# Side-chain requirements of a minibinder against AdhR

AdhR is a helix-turn-helix transcriptional regulator from Alphaproteobacteria. The sequence used here may represent a single domain.

Target sequence: MRIAEAAARCGLNIATIRYYETKGLIPNVGRGSDGQRRFSPENVDWLTLLYWLRETGMPMKVMQRFAALYAQGDATIADRKQILLTHSKLLAKRRHDLDRCEEILARKLEIYEGELR

Starting binder, 71 residues: DEEIAEAIIELIQRMNPGELIIMKILLRRAFEIADEIYPDDDDENAEEFEEIMEFLFDLQDAVRERSAALQ

Modelled complex:
């Protein structure tokens, strides 16, 4: 698929996908006979992972390190796992904070519904 | 220019929450403008594009770091 369709499917803008390719973050991006970038389903799955890692707060330097390790193959699995575990711990903390926020909001809404009666 | 970029990043580290909200809005628009200025076929400006995108991501990370420090 072309870059505009890949962008729509994975949630990244076109400039971000181009930048990721230029920095070597996307393996095996092809070119069609027209010279335009062609993205495989595997490319889109990878881009979707990068989108959510970035959207949930992974710094760009960490993203670049993760992709560089991935390109080196199986020798780096332990390092890649550690990067994802660190990010997962941050996500778990944010989920906990959101749960606490929802509890507080629910109590506030109960008070306001009692007042509107 | 790297010196200007570093100075802007240092300014972000001093921003209050209201200033950070404005920076987030401006950064969102800057990424949209990059899509408009640099079409996917434009190899003529490849070095400029890469420098601009590197700068935009550095700013976004600085804003995210400052926002986390204020919580």
């Amino acid at each position: 698929m072309r870059i505009a369709e890949a962008a729509a499917r994975c949630g990244l803008n076109i400039a971000t996908i181009r930048y990721y390719e230029t920095k070597g973050l996307i393996p095996n991006v092809g070119r069609g006979s027209d010279g335009q970038r062609r993205f495989s389903p595997e490319n889109v799955d990878w881009l979707t992972l990068l989108y959510w890692l970035r959207e949930t707060g992974m710094p760009m330097k960490v993203m670049q390190r993760f992709a560089a390790l991935y390109a080196q193959g199986d020798a780096t699995i332990a390092d890649r796992k550690q990067i994802l575990l660190t990010h997962s711990k941050l996500l778990a903390k944010r989920r906990h904070d959101l749960d606490r926020c929802e509890e507080i909001l629910a109590r506030k809404l109960e008070i306001y519904e009692g007042e509107l009666r | 220019d790297e010196e200007i970029a570093e100075a802007i990043i240092e300014l972000i580290q001093r921003m209050n929450p209201g200033e950070l909200i404005i920076m987030k809005i401006l950064l969102r628009r800057a990424f949209e403008i990059a899509d408009e200025i640099y079409p996917d076929d434009d190899d003529e400006n490849a070095e400029e594009f890469e420098e601009i995108m590197e700068f935009l991501f550095d700013l976004q990370d600085a804003v995210r770091e400052r926002s986390a420090a204020l919580q």

The site centers on a helical stretch of the target bearing Ala15, Arg18, Tyr19, Thr22 and Lys23. Ile3 and Arg37 lie toward one side, Arg54 and Met60 toward the other. The binder presents its second helix, its third helix and the acidic loop joining them.

All structures and outcomes below are computed predictions, untested by experiment. Each variant is built on, and compared with, the best design so far, called the baseline.

## 1. P39G

The predicted effect of P39G on binding is strongly favorable. In the binder's loop, Pro39 makes a backbone hydrogen bond to target Arg18, whereas Gly39 only grazes target Ile14 and Ala15. Its neighbors rearrange: Asp40 exchanges packing for a salt bridge with Arg18, and Asp41 settles against target Ile3 and Gln36. Glycine's flexibility plausibly lets the acidic loop fit better. P39G enters the baseline.

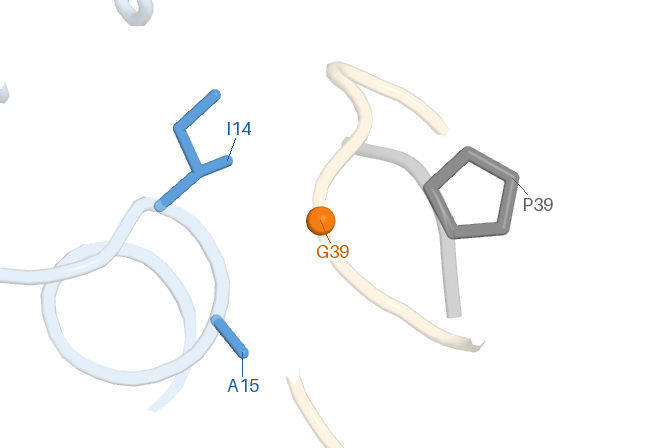
P39G near target Ile14 and Ala15, with the old binder laid onto the new pose, the old side chain gray, the new orange and target residues blue. Throughout, dashed lines are the polar contacts of just the one model drawn; some don't hold up in repeat predictions, and the text doesn't count them.

## 2. E50F and M53N

Together, E50F and M53N are a probable impairment to binding. On the binder's third helix, Phe50 rests against target Tyr19, Thr22 and Lys23, where Glu50 had only slight contact. Asn53 keeps Tyr19 but loses methionine's contact with target Ala15. A short, polar amide may cover this surface poorly, although the two effects cannot be separated.

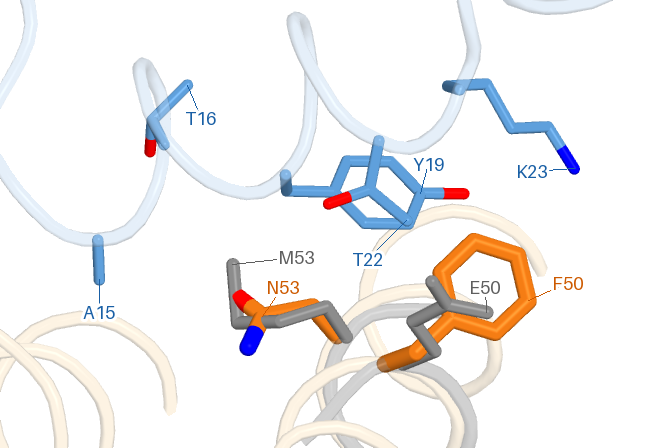
E50F and M53N with target Ala15, Thr16, Tyr19, Thr22 and Lys23.

## 3. F49Y and F57Y

With F49Y and F57Y, the modelled association is much weaker than in the baseline. Both third-helix rings retain their packing. Tyr49 adds hydrogen bonds to the target backbone at Ala15 and Tyr19, and Tyr57 adds one to target Thr16. These bonds may not repay the cost of removing water from the hydroxyls and accommodating them.

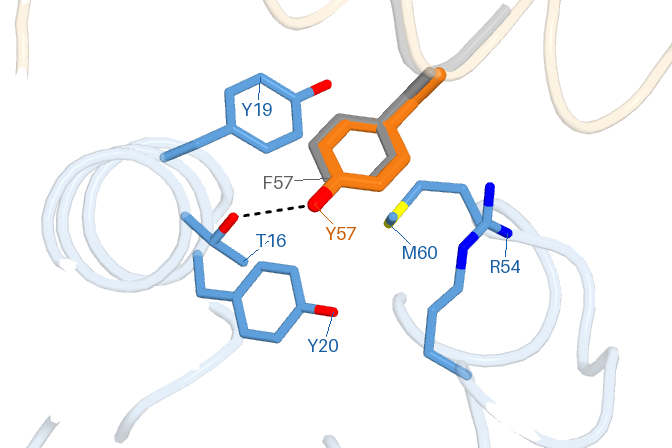
F57Y with target Thr16, Tyr19, Tyr20, Arg54 and Met60.

## 4. G39W and Q60D

G39W with Q60D is a large predicted loss for binding. Trp39 makes only marginal contact with target Ile14, while Asp60, on the third helix, turns a hydrogen bond with target Arg54 into a salt bridge. Binder Asp35 also loses its packing against Ala15. Tryptophan may restrict the loop while offering little in return, but the shorter side chain at 60 could contribute.

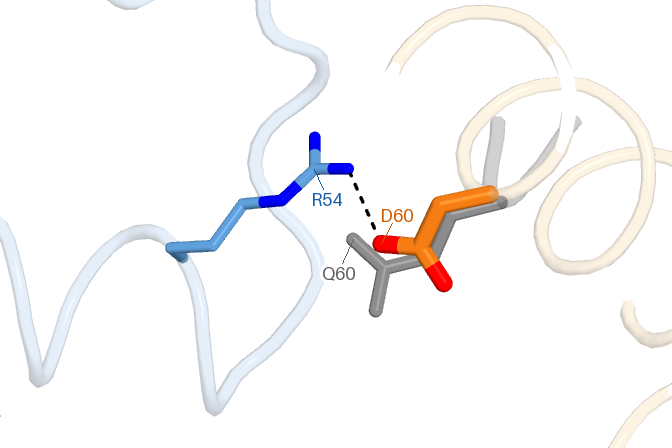
Q60D with target Arg54.

## 5. A34G and F49Y

In binding terms, the variant carrying A34G and F49Y is predicted to be severely impaired. Position 34, in the binder's second helix, only brushes target Ala15 before and after, though glycine can destabilize a helix. Tyr49 again bonds to the target backbone, and binder Asp41 loses its hydrogen bond to Arg37. Two poor results now share F49Y, which casts suspicion on it without isolating it.

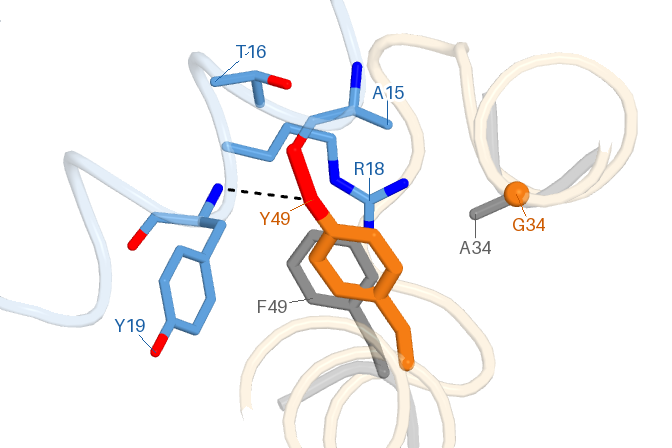
F49Y and A34G with target Ala15, Thr16, Arg18 and Tyr19.

## 6. D42E and E54N

D42E and E54N are expected to leave binding about as it is. Loop residue 42 keeps its hydrogen bond to target Arg18 through the backbone, which either acid can supply. On the third helix, Asn54 gives up the salt bridge to target Lys23 but stays against Tyr19 and hydrogen-bonds to it, perhaps in compensation. Neither substitution is retained.

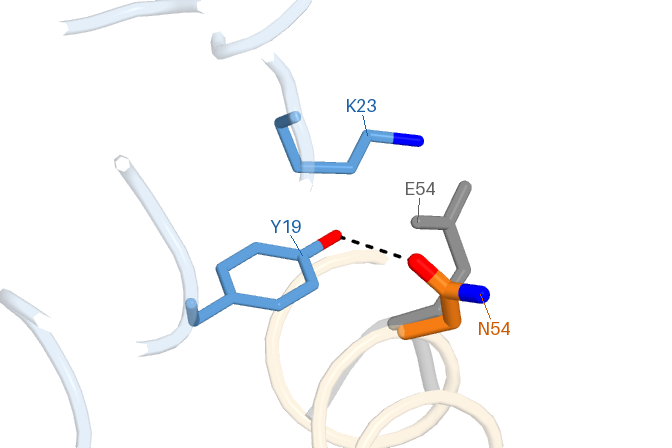
E54N with target Tyr19 and Lys23.

## 7. Q60E

The computed effect of Q60E on binding is essentially null. A salt bridge replaces the hydrogen bond to target Arg54, and binder Asp61 gains contact with Pro59. Charge pairing must compete with hydration, which may explain why the acid offers no advantage over an amide of the same length. Gln60 stays.

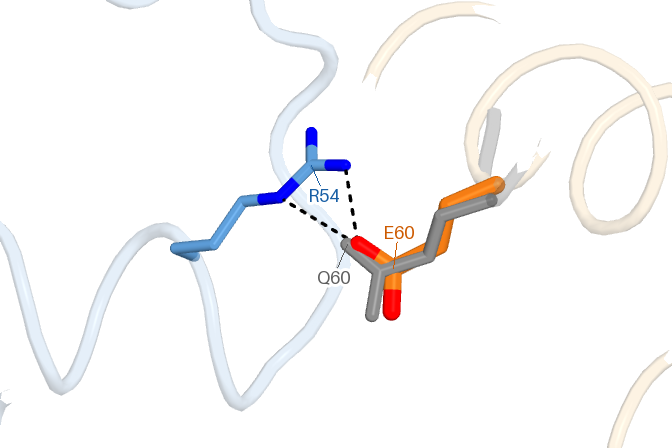
Q60E with target Arg54.

## 8. D35N and F49L

Together, D35N and F49L are a probable large improvement in binding. Asn35, on the second helix, preserves aspartate's contacts with target Asn13 and Ala15 and its hydrogen bonds to the Ile14 and Ala15 backbone. Leu49 lies against Arg18 alone, giving up phenylalanine's contacts with Ala15 and Tyr19. In the loop, Asp42 takes over the Arg18 salt bridge from Asp40, and Asp41 pairs with target Arg2.

The smaller leucine may let the loop settle, and a neutral amide may be easier to bury at 35. Neither can be credited alone, and both join P39G in the baseline.

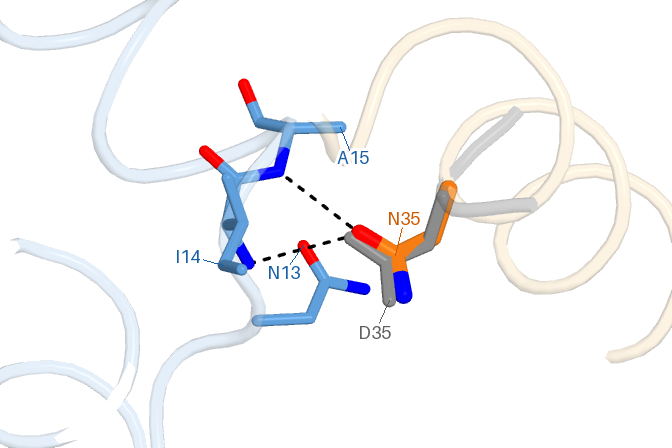
D35N with target Asn13, Ile14 and Ala15.

## 9. E54S

In the E54S variant, the predicted association is about as strong as in the baseline. Serine preserves glutamate's packing and hydrogen bond with target Tyr19 but loses the Lys23 salt bridge. As with asparagine earlier, that bridge appears dispensable. The baseline keeps Glu54.

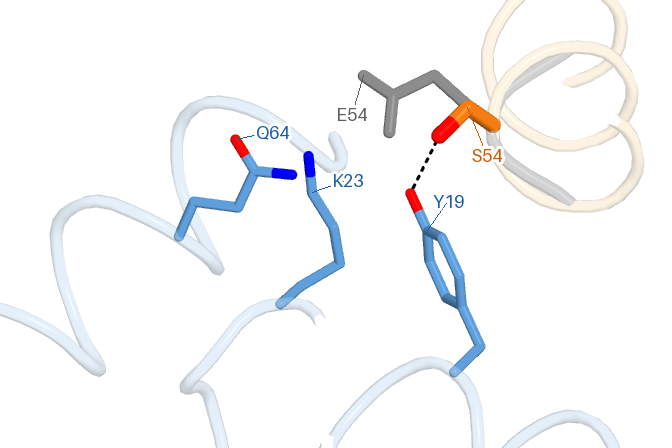
E54S with target Tyr19, Lys23 and Gln64.

## 10. Y38K and E50R

Y38K with E50R is a large computed loss for binding. Tyr38, in the second helix, bonds to target Arg18 through its backbone, whereas Lys38 holds no steady contact. Arg50 stays against Tyr19 and Thr22 but loses Lys23, and the loop's bridge to target Arg2 disappears. Both substitutions bring positive charge toward a basic surface, so repulsion is a plausible cause, as is the loss of the tyrosine ring.

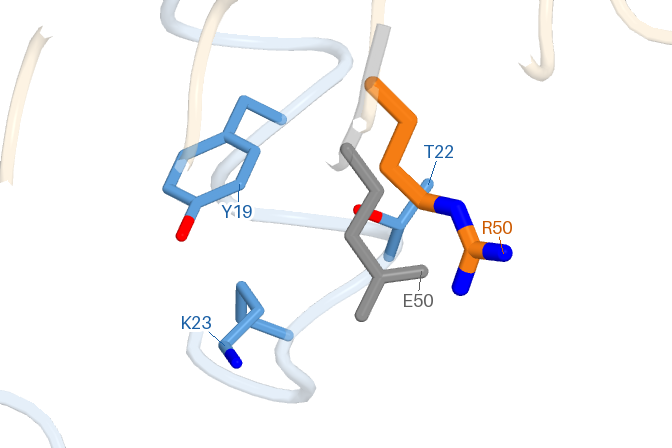
E50R with target Tyr19, Thr22 and Lys23.

## 11. E50H and R64F

The modelled binding of the variant with E50H and R64F is about unchanged. His50 loses the salt bridge to target Lys23 but hydrogen-bonds to Thr22. Further along the third helix, Arg64 bonds to the backbone of target Arg54 despite their like charges, while Phe64 instead lies against Arg54 and Gly57. Gains and losses may cancel, and neither substitution is kept.

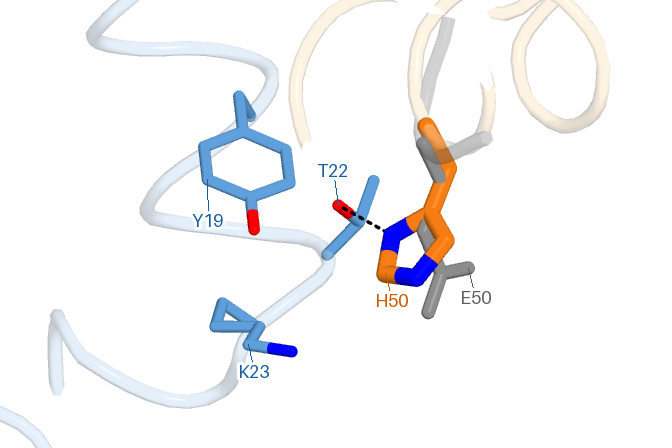
E50H with target Tyr19, Thr22 and Lys23.

## 12. E50V

E50V is predicted to leave binding much as it is. Valine still meets target Tyr19 and Thr22 but loses all contact with Lys23. This single substitution suggests that position 50 needs no negative charge, so the missing salt bridge alone is unlikely to explain the result for Y38K with E50R. Glu50 remains.

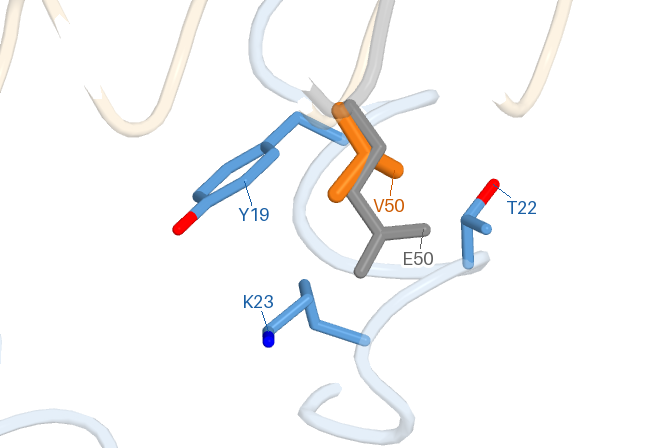
E50V with target Tyr19, Thr22 and Lys23.

## 13. E54Q and Q60A

The predicted effect of E54Q and Q60A on binding is unfavorable. Gln54 keeps its contacts with target Tyr19 and replaces the Lys23 salt bridge with a hydrogen bond. Ala60 scarcely reaches target Arg54 and cannot hydrogen-bond to it through its side chain. Since position 54 tolerates serine, Q60A is the likelier cause, though it is not tested alone.

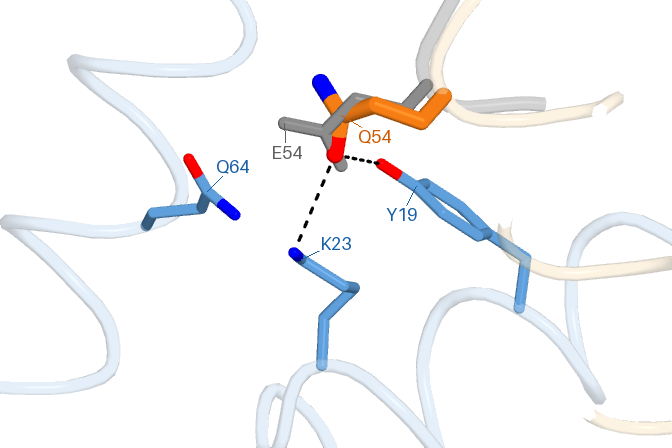
E54Q with target Tyr19, Lys23 and Gln64.

## 14. L49K

L49K is a probable severe impairment to binding. Leucine's packing against target Arg18 gives way to a close approach of like charges. Binder Tyr38 and Asp42 lose bonds to Arg18, and Asp41 loses its bridge to Arg2. Asp40 and Asp43 now pair with Arg18, but apparently cannot offset the repulsion and lost packing.

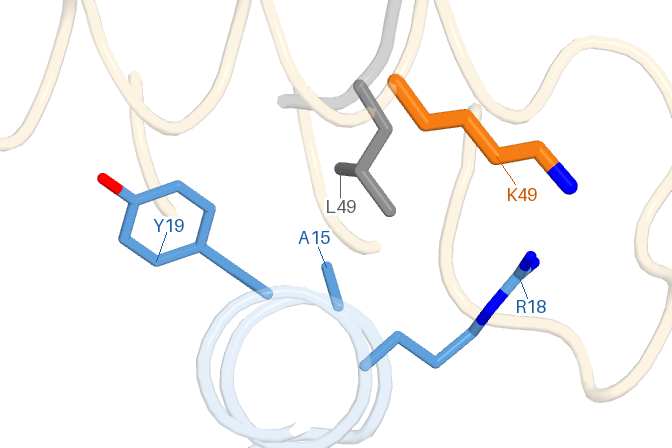
L49K with target Ala15, Arg18 and Tyr19.

## 15. D61R

In the D61R variant, the computed association is far weaker than in the baseline. Asp61, on the third helix, forms a salt bridge with target Arg54, touches Pro59 and accepts a hydrogen bond from the Met60 backbone. Arginine loses all of these and places positive charge near Arg54. Aspartate evidently suits this spot, although charge and size change together here.

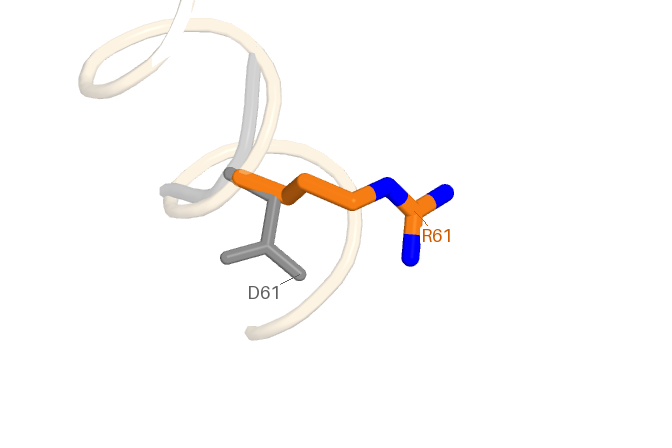
D61R, with the old binder laid onto the new pose and no target residue close enough to be drawn.

## 16. L49Q and F57V

L49Q with F57V is a large predicted loss for binding. Gln49 stays against target Arg18 and adds a hydrogen bond to the Ala15 backbone. Val57 keeps Tyr19 and Met60 but loses phenylalanine's contacts with Tyr20 and Arg54. Reduced packing at 57, added polarity at 49, or both could be responsible.

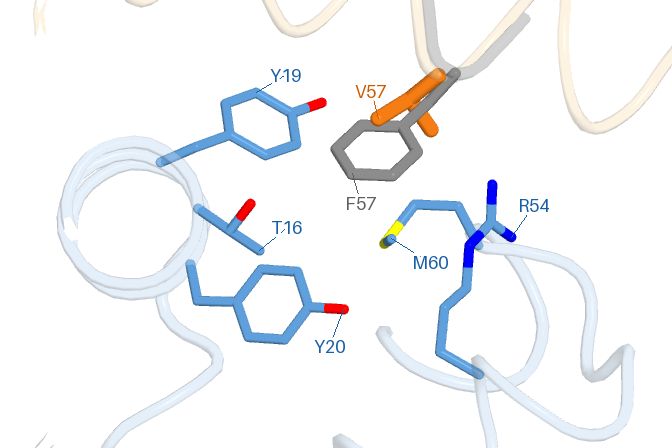
F57V with target Thr16, Tyr19, Tyr20, Arg54 and Met60.

## The resulting design and what the site favors

The best design is variant 8, carrying D35N, P39G and F49L. It is predicted to bind far better than the starting binder, with a confidently modelled interface.

Final sequence: DEEIAEAIIELIQRMNPGELIIMKILLRRAFEIANEIYGDDDDENAEELEEIMEFLFDLQDAVRERSAALQ

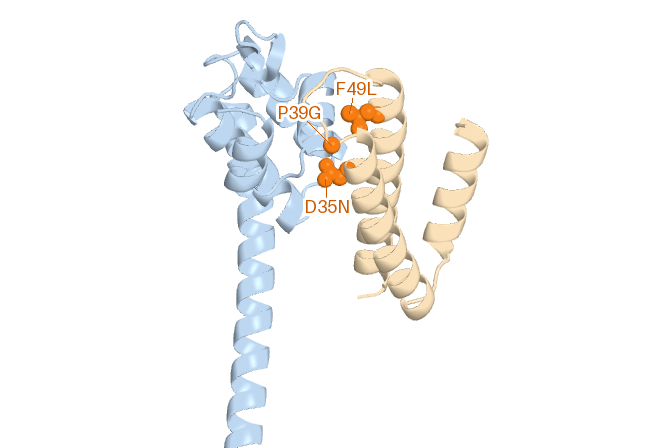
The final complex, with the target pale blue, the binder pale orange and side chains that differ from the start shown as orange spheres.

The predictions favor a flexible, acidic loop facing target Arg2, Arg18, Arg31 and Arg37, with glycine at binder position 39. Ahead of the loop, the best design has Asn35 bonding to the target backbone and Tyr38 bonding to Arg18.

On the third helix, they favor nonpolar side chains at the center: Leu49 against target Arg18, Met53 against Thr16 and Tyr19, and Phe57 among Tyr19, Tyr20, Arg54 and Met60. The evidence for 53 and 57 comes only from paired substitutions. Target Arg54 is best served by Asp61 and, probably, glutamine or glutamate at 60. Positions 50 and 54 are more permissive, and each can individually give up its salt bridge to Lys23.

The clearest thing to avoid is positive charge at 49 or 61, beside the target's arginines. Polar replacements at the nonpolar positions also fare poorly in every variant tried, even when they add hydrogen bonds.